# Substitutions in a nanobody against a Death-on-curing family protein

Target, a Death-on-curing family protein from the Terrabacteria group (possibly a single domain of it): MEFPTLSDVLSIHRLIVAETGGQSGLRDQGLLESALKAAENRHYYEEADVIACAATYAYHLCMAHAFIDGNKRVAAAVSETFLLINGWQLRMENVALVDMFLKIADGALLRDAIEEAFRHHAVAIGG

Starting nanobody: QVQLQESGGGLVQAGGSLRLSCAASGSISSLALIDWDRQAPGKQRELVATIDRNGDTDYADSVKGRFTISRDNAKNTVYLQMNSLKPEDTAVYYCNAIEKVRIFRFLLYWGQGTQVTVSS

Structure prediction before any mutation:
Amino acid sequence: MEFPTLSDVLSIHRLIVAETGGQSGLRDQGLLESALKAAENRHYYEEADVIACAATYAYHLCMAHAFIDGNKRVAAAVSETFLLINGWQLRMENVALVDMFLKIADGALLRDAIEEAFRHHAVAIGG
Amino acid sequence: QVQLQESGGGLVQAGGSLRLSCAASGSISSLALIDWDRQAPGKQRELVATIDRNGDTDYADSVKGRFTISRDNAKNTVYLQMNSLKPEDTAVYYCNAIEKVRIFRFLLYWGQGTQVTVSS
Repeated sequence: MEFPTLSDVLSIHRLIVAETGGQSGLRDQGLLESALKAAENRHYYEEADVIACAATYAYHLCMAHAFIDGNKRVAAAVSETFLLINGWQLRMENVALVDMFLKIADGALLRDAIEEAFRHHAVAIGG
Repeated sequence: QVQLQESGGGLVQAGGSLRLSCAASGSISSLALIDWDRQAPGKQRELVATIDRNGDTDYADSVKGRFTISRDNAKNTVYLQMNSLKPEDTAVYYCNAIEKVRIFRFLLYWGQGTQVTVSS
């Protein structure tokens, strides 16, 4: 299972802010590292699969508020990128994906519900 | 499916210079970002320098004015020129790239790393 590095996530954030606007900058690197470790630790200690780890990224990155701006967008991008590099394509309409991350940020959608949504919409690449 | 291969690492005395190369197996002109990061023993991996498709660069504060990232699209190669090297620059240096598939979809490519050792 391939995990994005801290550097990869910072670069993804830079690309997102350059494309969609918002203030660049990392408010708290420790919060970002903790969010990334949450998914890695689930795989290592709980034998979580790719889908479960993707949902863990989505929840913890969205709720960490580690960046000045773009926290929801980074959470969406990192979770979908993680799925893709590990052999899964997330088949969700962009509107549905945006709505889901708004609900995560509002506390209306918790990690287990995110995982169920990803399991429903993720398709294995090549098989 | 881009493969990245770093070279140019080695042992150098403090105050010296090295140039790292990152050769890509495919075209680098379509990559959204190419960066160098580094990891010293017992330390977390940190971003050192980045270059985008437009040639715009950014640097970590610890290397500003000493390191220069550049790219040669014709050779599919990215360079890190490291001047005024210090012992704290000792690390494994990694070349990484990001390809933008869609507005929020990326492909990640990782090099295997090259060791740089700066002796005092």

The site was mostly helical. The binder's CDR3 lay across a hydrophobic surface that included target Ile12, Leu15, Ile16, Leu84 and Ile85, bordered by the acidic Asp8, Glu19 and Glu80. CDR1 sat against target Ser11 and Leu15. Numbering is sequential along each chain, with no antibody scheme applied.

No binder here was made or tested; all structures and binding effects were computed.

## I103F and F104L

With I103F and F104L adopted, the target was predicted to be held more tightly. In CDR3, Ile103 had only grazed target Glu19 and Thr20, whereas the larger Phe103 rested against target Asn94. Leu104 kept its predecessor's contacts with target Ile16 and Ala77 but lost Arg73. Moving the aromatic ring along the loop may have improved the fit, though neither change was tried alone. The pair became the running best.

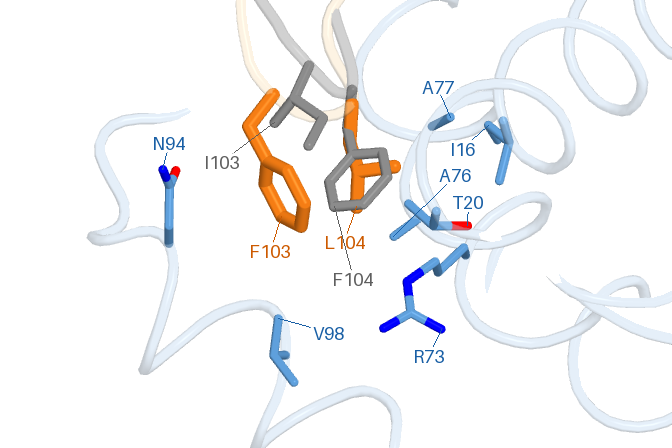
I103F and F104L, with old side chains gray, new ones orange, and target residues including Ile16, Ala77 and Asn94 blue. Only one of the repeated predictions is pictured each time, with dashes for its possible hydrogen bonds; the discussion ignores those that don't recur across predictions.

## L107M

In the L107M variant, the binder's modelled hold was stronger. CDR3 Leu107 had touched target Leu84, and Met107 reached Ile85 as well, suggesting that a longer, flexible nonpolar chain suited this patch. Binder Phe103 also picked up target Thr20, while binder Leu104 lost Ala77. The substitution was kept.

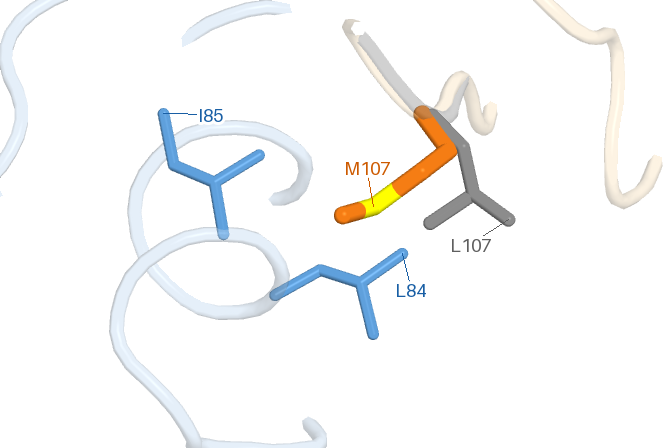
L107M beside target Leu84 and Ile85.

## I28L, R53K and N54D

Grafting I28L, R53K and N54D onto the running best left its predicted grip about the same. Position 28 in CDR1 and positions 53 and 54 in CDR2 made no lasting contact with the target before or after, which probably explains the indifference. None was kept.

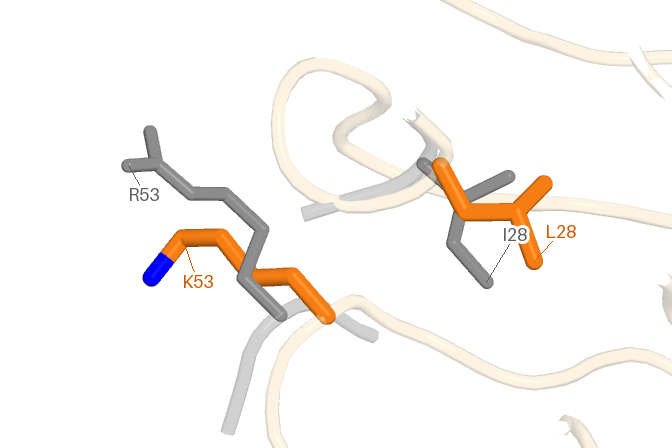
I28L and R53K, with no target residue near enough to draw.

## S29T and S30N

In the S29T and S30N variant, the computed bond with the target was about as strong as in the running best. These CDR1 positions stayed polar and stayed clear of the interface. The serines were retained.

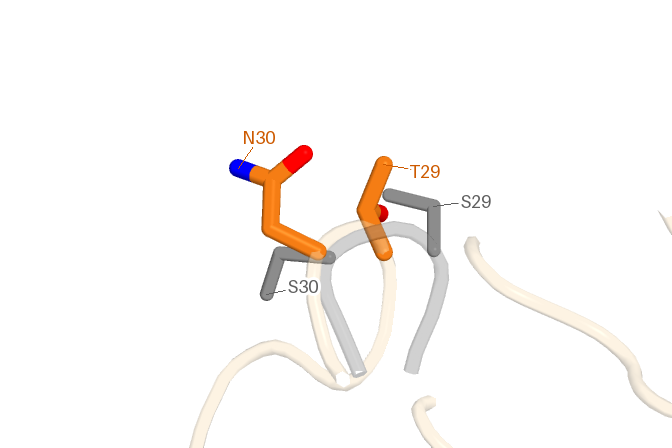
S29T and S30N, with no target residue within drawing range.

## T57F and M107E

Predicted affinity for T57F with M107E was severely compromised. CDR2 position 57 did not engage the target in either form. Glu107 still met target Leu84 but lost Ile85, and binder Phe103 lost target Thr20. Placing a carboxylate against nonpolar side chains, where it sheds water without finding a partner, was the likelier cause. The variant was dropped.

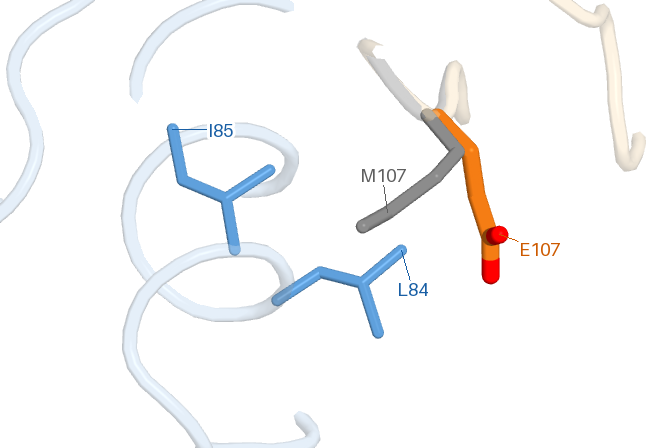
M107E beside target Leu84 and Ile85.

## F103V and L108M

With F103V and L108M, the target was expected to be held far more weakly. Phe103 had lain against target Glu19 and Thr20, but the short Val103 merely brushed Glu19. Further along CDR3, Met108 kept leucine's contacts with target Pro4, Asp8 and Thr81 but missed Ile85. Both positions lost packing, so either could have been responsible, and neither change was kept.

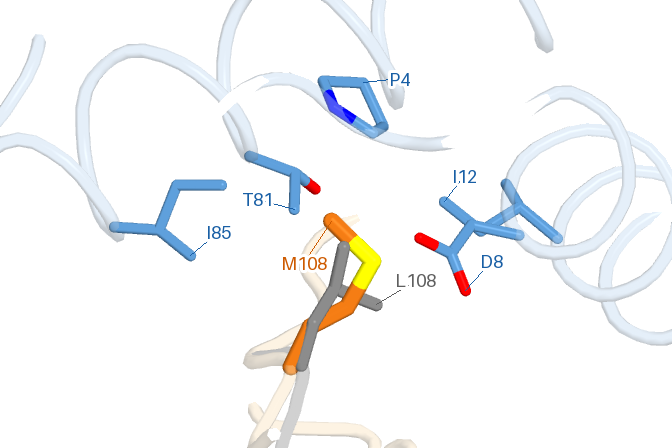
L108M among target Pro4, Asp8, Ile12, Thr81 and Ile85.

## N54D and R102G

In the N54D and R102G variant, the predicted hold was stronger. CDR2 position 54 remained away from the target, and CDR3 position 102 gave up a faint contact with target Gln89. Next door, binder Phe103 left target Thr20 and settled against Asn94, Leu97 and Val98. Binder Arg105 lost its packing against target Glu80.

Glycine permits backbone angles that other residues resist, and may have let the ring reach this more hydrophobic patch. N54D had already appeared in a neutral variant, which pointed toward R102G without isolating it. Both were carried forward.

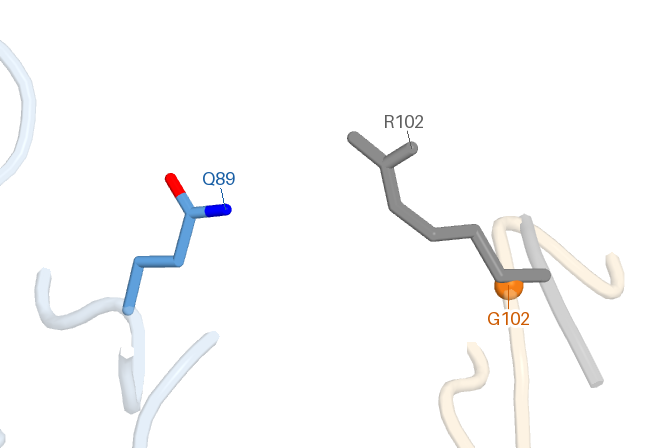
R102G near target Gln89.

## L33Y, T50V and I98V

Grafting on L33Y, T50V and I98V loosened the modelled grip. CDR1 Tyr33 added target Arg14 to leucine's contacts with Ser11 and Leu15, while CDR2 position 50 only skimmed Arg14 in either form. Shortening the binder's CDR3 Ile98 to valine lost target Leu15. The hydrogen bond from binder Asp35 to target Ser11 also disappeared, as did the contact of binder Phe103 with target Leu97. These losses seemingly outweighed the gains, and the set was dropped.

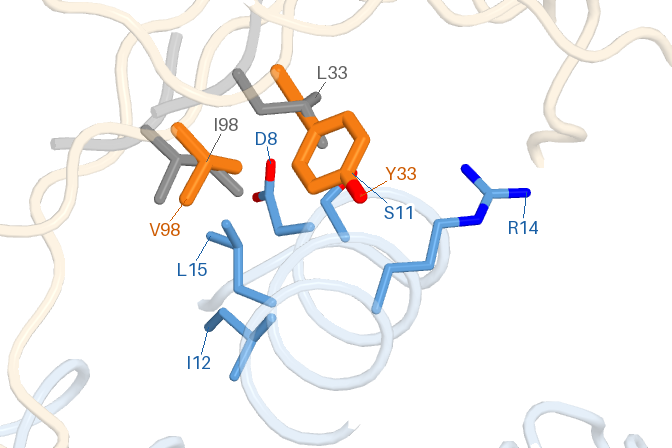
L33Y and I98V near target Ser11, Arg14 and Leu15.

## D58E, F103H and L104R

In the D58E, F103H and L104R variant, the predicted bond was weaker than in the running best. CDR2 Glu58 came closer to target Arg14, but the more polar His103 lost target Leu97 and Val98 and hardly reached Asn94. Arg104 hydrogen-bonded to target Asn94 while abandoning Ile16 and Arg73, and binder Phe106 lost target Ile16 and Ala77. The new polar contacts apparently did not repay the lost nonpolar packing. None of the changes was kept.

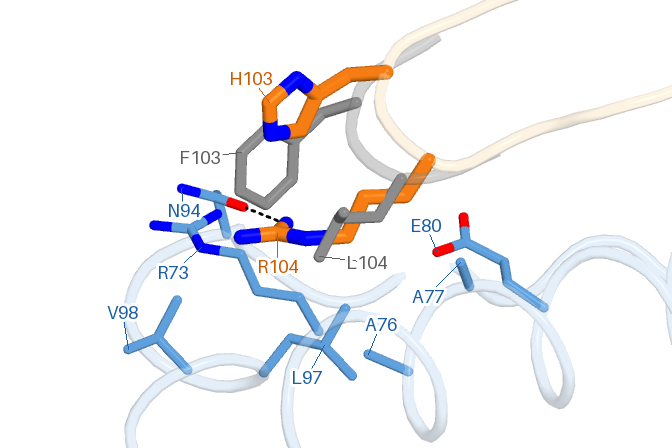
F103H and L104R near target Arg73, Ala77, Asn94, Leu97 and Val98.

## L108Y

Computed affinity for L108Y was badly compromised. Leu108 had fitted among target Pro4, Asp8, Thr81 and Ile85. Tyr108 gained target Ile12 but lost Pro4 and Ile85. As this was the only substitution, the cost belonged to tyrosine, whose bulky, hydroxyl-tipped ring probably fitted the recess poorly. Leucine stayed.

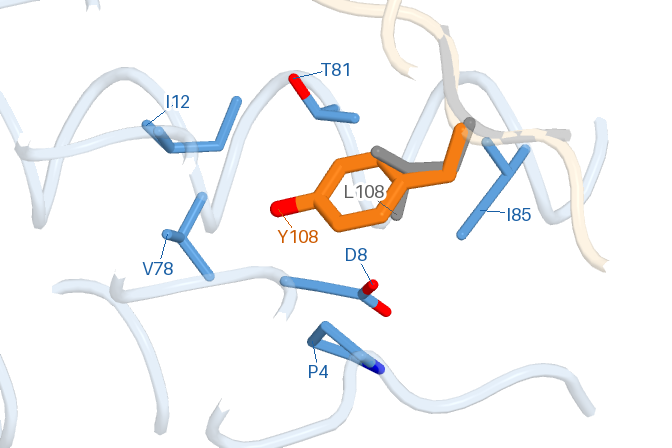
L108Y among target Pro4, Asp8, Ile12, Thr81 and Ile85.

## F106M and L108A

With F106M and L108A, the target was predicted to be held more weakly, and the binder took a different pose. CDR3 Phe106 had covered target Ile12, Leu15, Ile16 and Ala77, with its backbone hydrogen-bonded to Thr81. Met106 instead met target Ile16, Glu19 and Thr20, while Ala108 moved to Ile12 and took over the backbone bond to Thr81. The original side chains may together have fixed the loop's register, and both were retained.

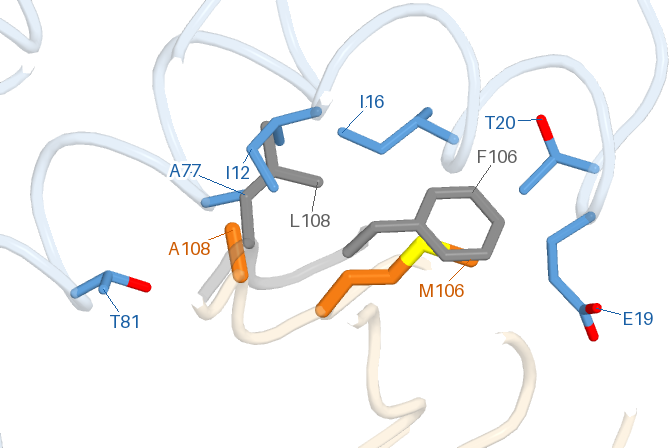
F106M and L108A near target Ile12, Ile16, Glu19, Thr20 and Thr81, with the old binder laid onto the new pose.

## L33E, D35Y and L108P

In the L33E, D35Y and L108P variant, the expected hold was stronger. In CDR1, binder Glu33 traded leucine's nonpolar contacts for a hydrogen bond to target Ser11 and a salt bridge with Arg14. Asp35 had hydrogen-bonded to target Ser11; Tyr35 lay against Ser7 and Ser11 and bonded to both the backbone and side chain of Asp8. Pro108 kept target Thr81 and Ile85 but released Pro4 and Asp8, and binder Ile98 shifted from target Ser11 to Asp8 and Ile12.

CDR1 now seemed better matched to this polar helix face, and proline may have stiffened CDR3. The contributions could not be separated, and all three were carried forward.

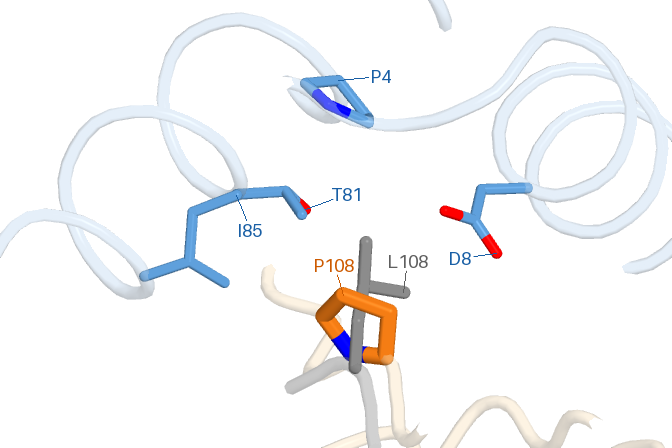
L108P near target Pro4, Asp8, Thr81 and Ile85.

## Y35L, L104F and M107Y

Grafting on Y35L, L104F and M107Y left the predicted grip essentially unchanged. Leu35 touched only target Ser7, forfeiting the hydrogen bonds to Asp8, and binder Arg105 lost its bond to the backbone of target Leu90. However, Phe104 added target Thr20, and Tyr107 pressed against target Leu84 and Ile85, which Met107 by then only brushed. Gains and losses may have cancelled. The running best stood.

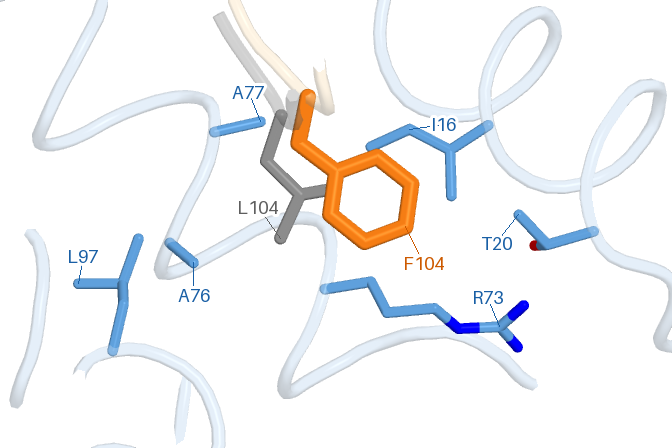
L104F near target Ile16, Thr20 and Arg73.

## A32M, I98V and L104P

In the A32M, I98V and L104P variant, the modelled bond was much weaker than in the running best. CDR1 position 32 touched target Leu15 as before. Valine at binder position 98 lost target Asp8 and Ile12, and Pro104 lost target Ile16 and Arg73. Binder Phe103 slipped from target Asn94 and Val98 back toward Glu19 and Thr20, so proline may have bent the loop tip out of place. The set was discarded.

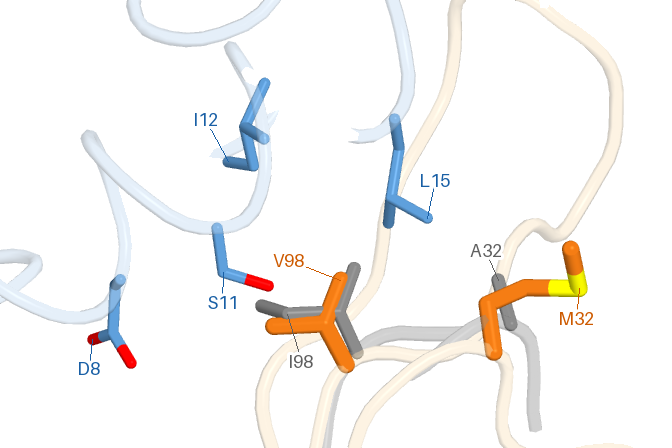
A32M and I98V near target Asp8, Ser11, Ile12 and Leu15.

## K100A and P108L

Predicted affinity for K100A with P108L was compromised. Alanine removed the salt bridge between CDR3 Lys100 and target Glu19. Leu108 regained target Pro4 and Asp8, but binder Ile98 lost target Asp8 and Ile12. The missing charge pair was a plausible cause, though losing proline may also have mattered. Neither change was kept.

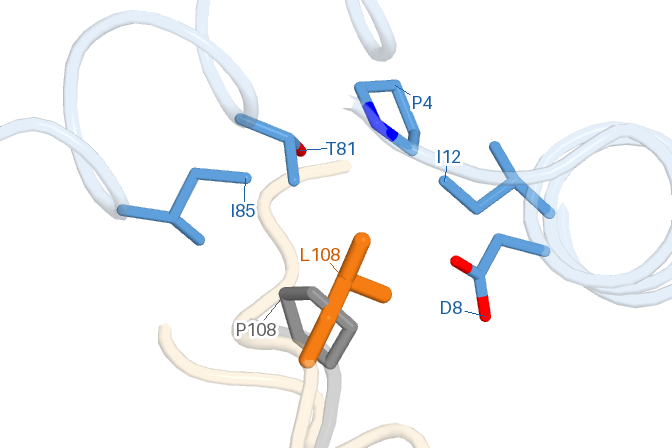
P108L among target Pro4, Asp8, Ile12, Thr81 and Ile85.

## V101E and P108Y

With V101E and P108Y, the target was expected to be held far more weakly. CDR3 Val101 had grazed target Leu84, and Glu101 made no stable contact. Tyr108 added target Pro4, Asp8 and Ile12 to proline's contacts, while binder Ile98 lost target Ile12. The contacts alone did not explain so large a drop, but it echoed the earlier result for tyrosine here. The pair was dropped.

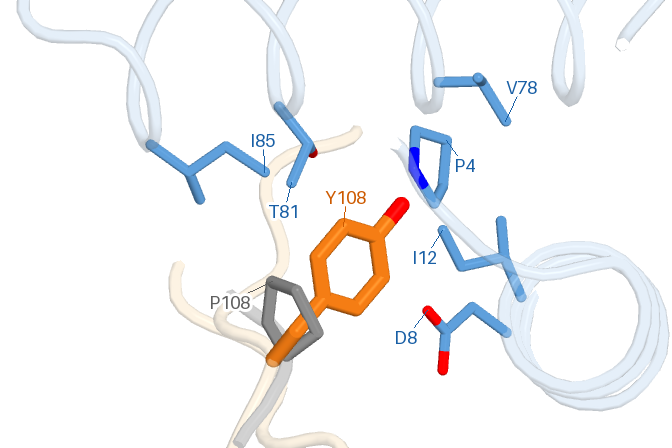
P108Y among target Pro4, Asp8, Ile12, Thr81 and Ile85.

## R105P and P108N

In the R105P and P108N variant, the predicted hold was far weaker, and the binder could not be placed reliably on the target. CDR3 Arg105 had formed a salt bridge with target Glu80, lain along Leu84 and Gln89, and hydrogen-bonded to the backbone of Leu90. Proline offers neither that charge nor that reach, and Asn108 put a polar group where proline had met target Ile85. Either might have unseated the loop, and neither was kept.

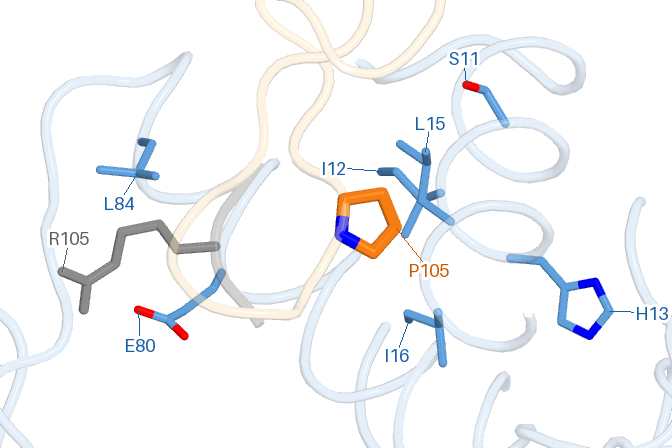
R105P near target residues including Glu80 and Leu84, with the variant laid onto the earlier design's pose.

## The overall best and what this target wants

The overall best carried L33E, D35Y, N54D, R102G, I103F, F104L, L107M and L108P. It was predicted to bind far better than the start, with a confidently modelled interface.

Final nanobody: QVQLQESGGGLVQAGGSLRLSCAASGSISSLAEIYWDRQAPGKQRELVATIDRDGDTDYADSVKGRFTISRDNAKNTVYLQMNSLKPEDTAVYYCNAIEKVGFLRFMPYWGQGTQVTVSS

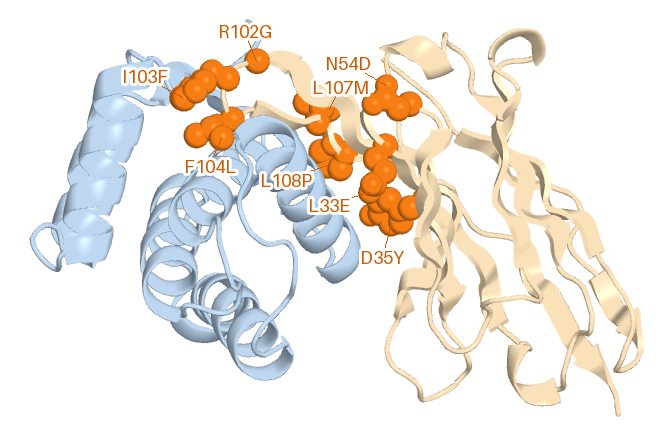
The final complex, with the target pale blue, the binder pale orange, and side chains that differ from the start as orange spheres.

The predictions favored a hydrophobic CDR3 core. Binder Ile98, Leu104 and Phe106 covered target Ile12, Leu15 and Ile16, while binder Phe103, next to a flexible Gly102, reached target Leu97 and Val98. Phenylalanine at 104 and tyrosine at 107 appeared tolerable. Position 107 favored a sizeable uncharged side chain beside target Leu84 and Ile85, and 108 favored proline or leucine against target Thr81 and Ile85.

Around that core, the predictions favored matched polar partners: binder Glu33 with target Arg14, Lys100 with target Glu19, Arg105 with target Glu80, and Tyr35 and framework Trp110 with target Asp8. Changes at binder positions 28 to 30 and 53 seemed to matter little.

They disfavored tyrosine at 108 most directly. On evidence from combined substitutions, they also argued against shrinking the side chains at 98 or 103, replacing Phe106, putting charge at 104 or 107, and introducing proline at 104 or 105.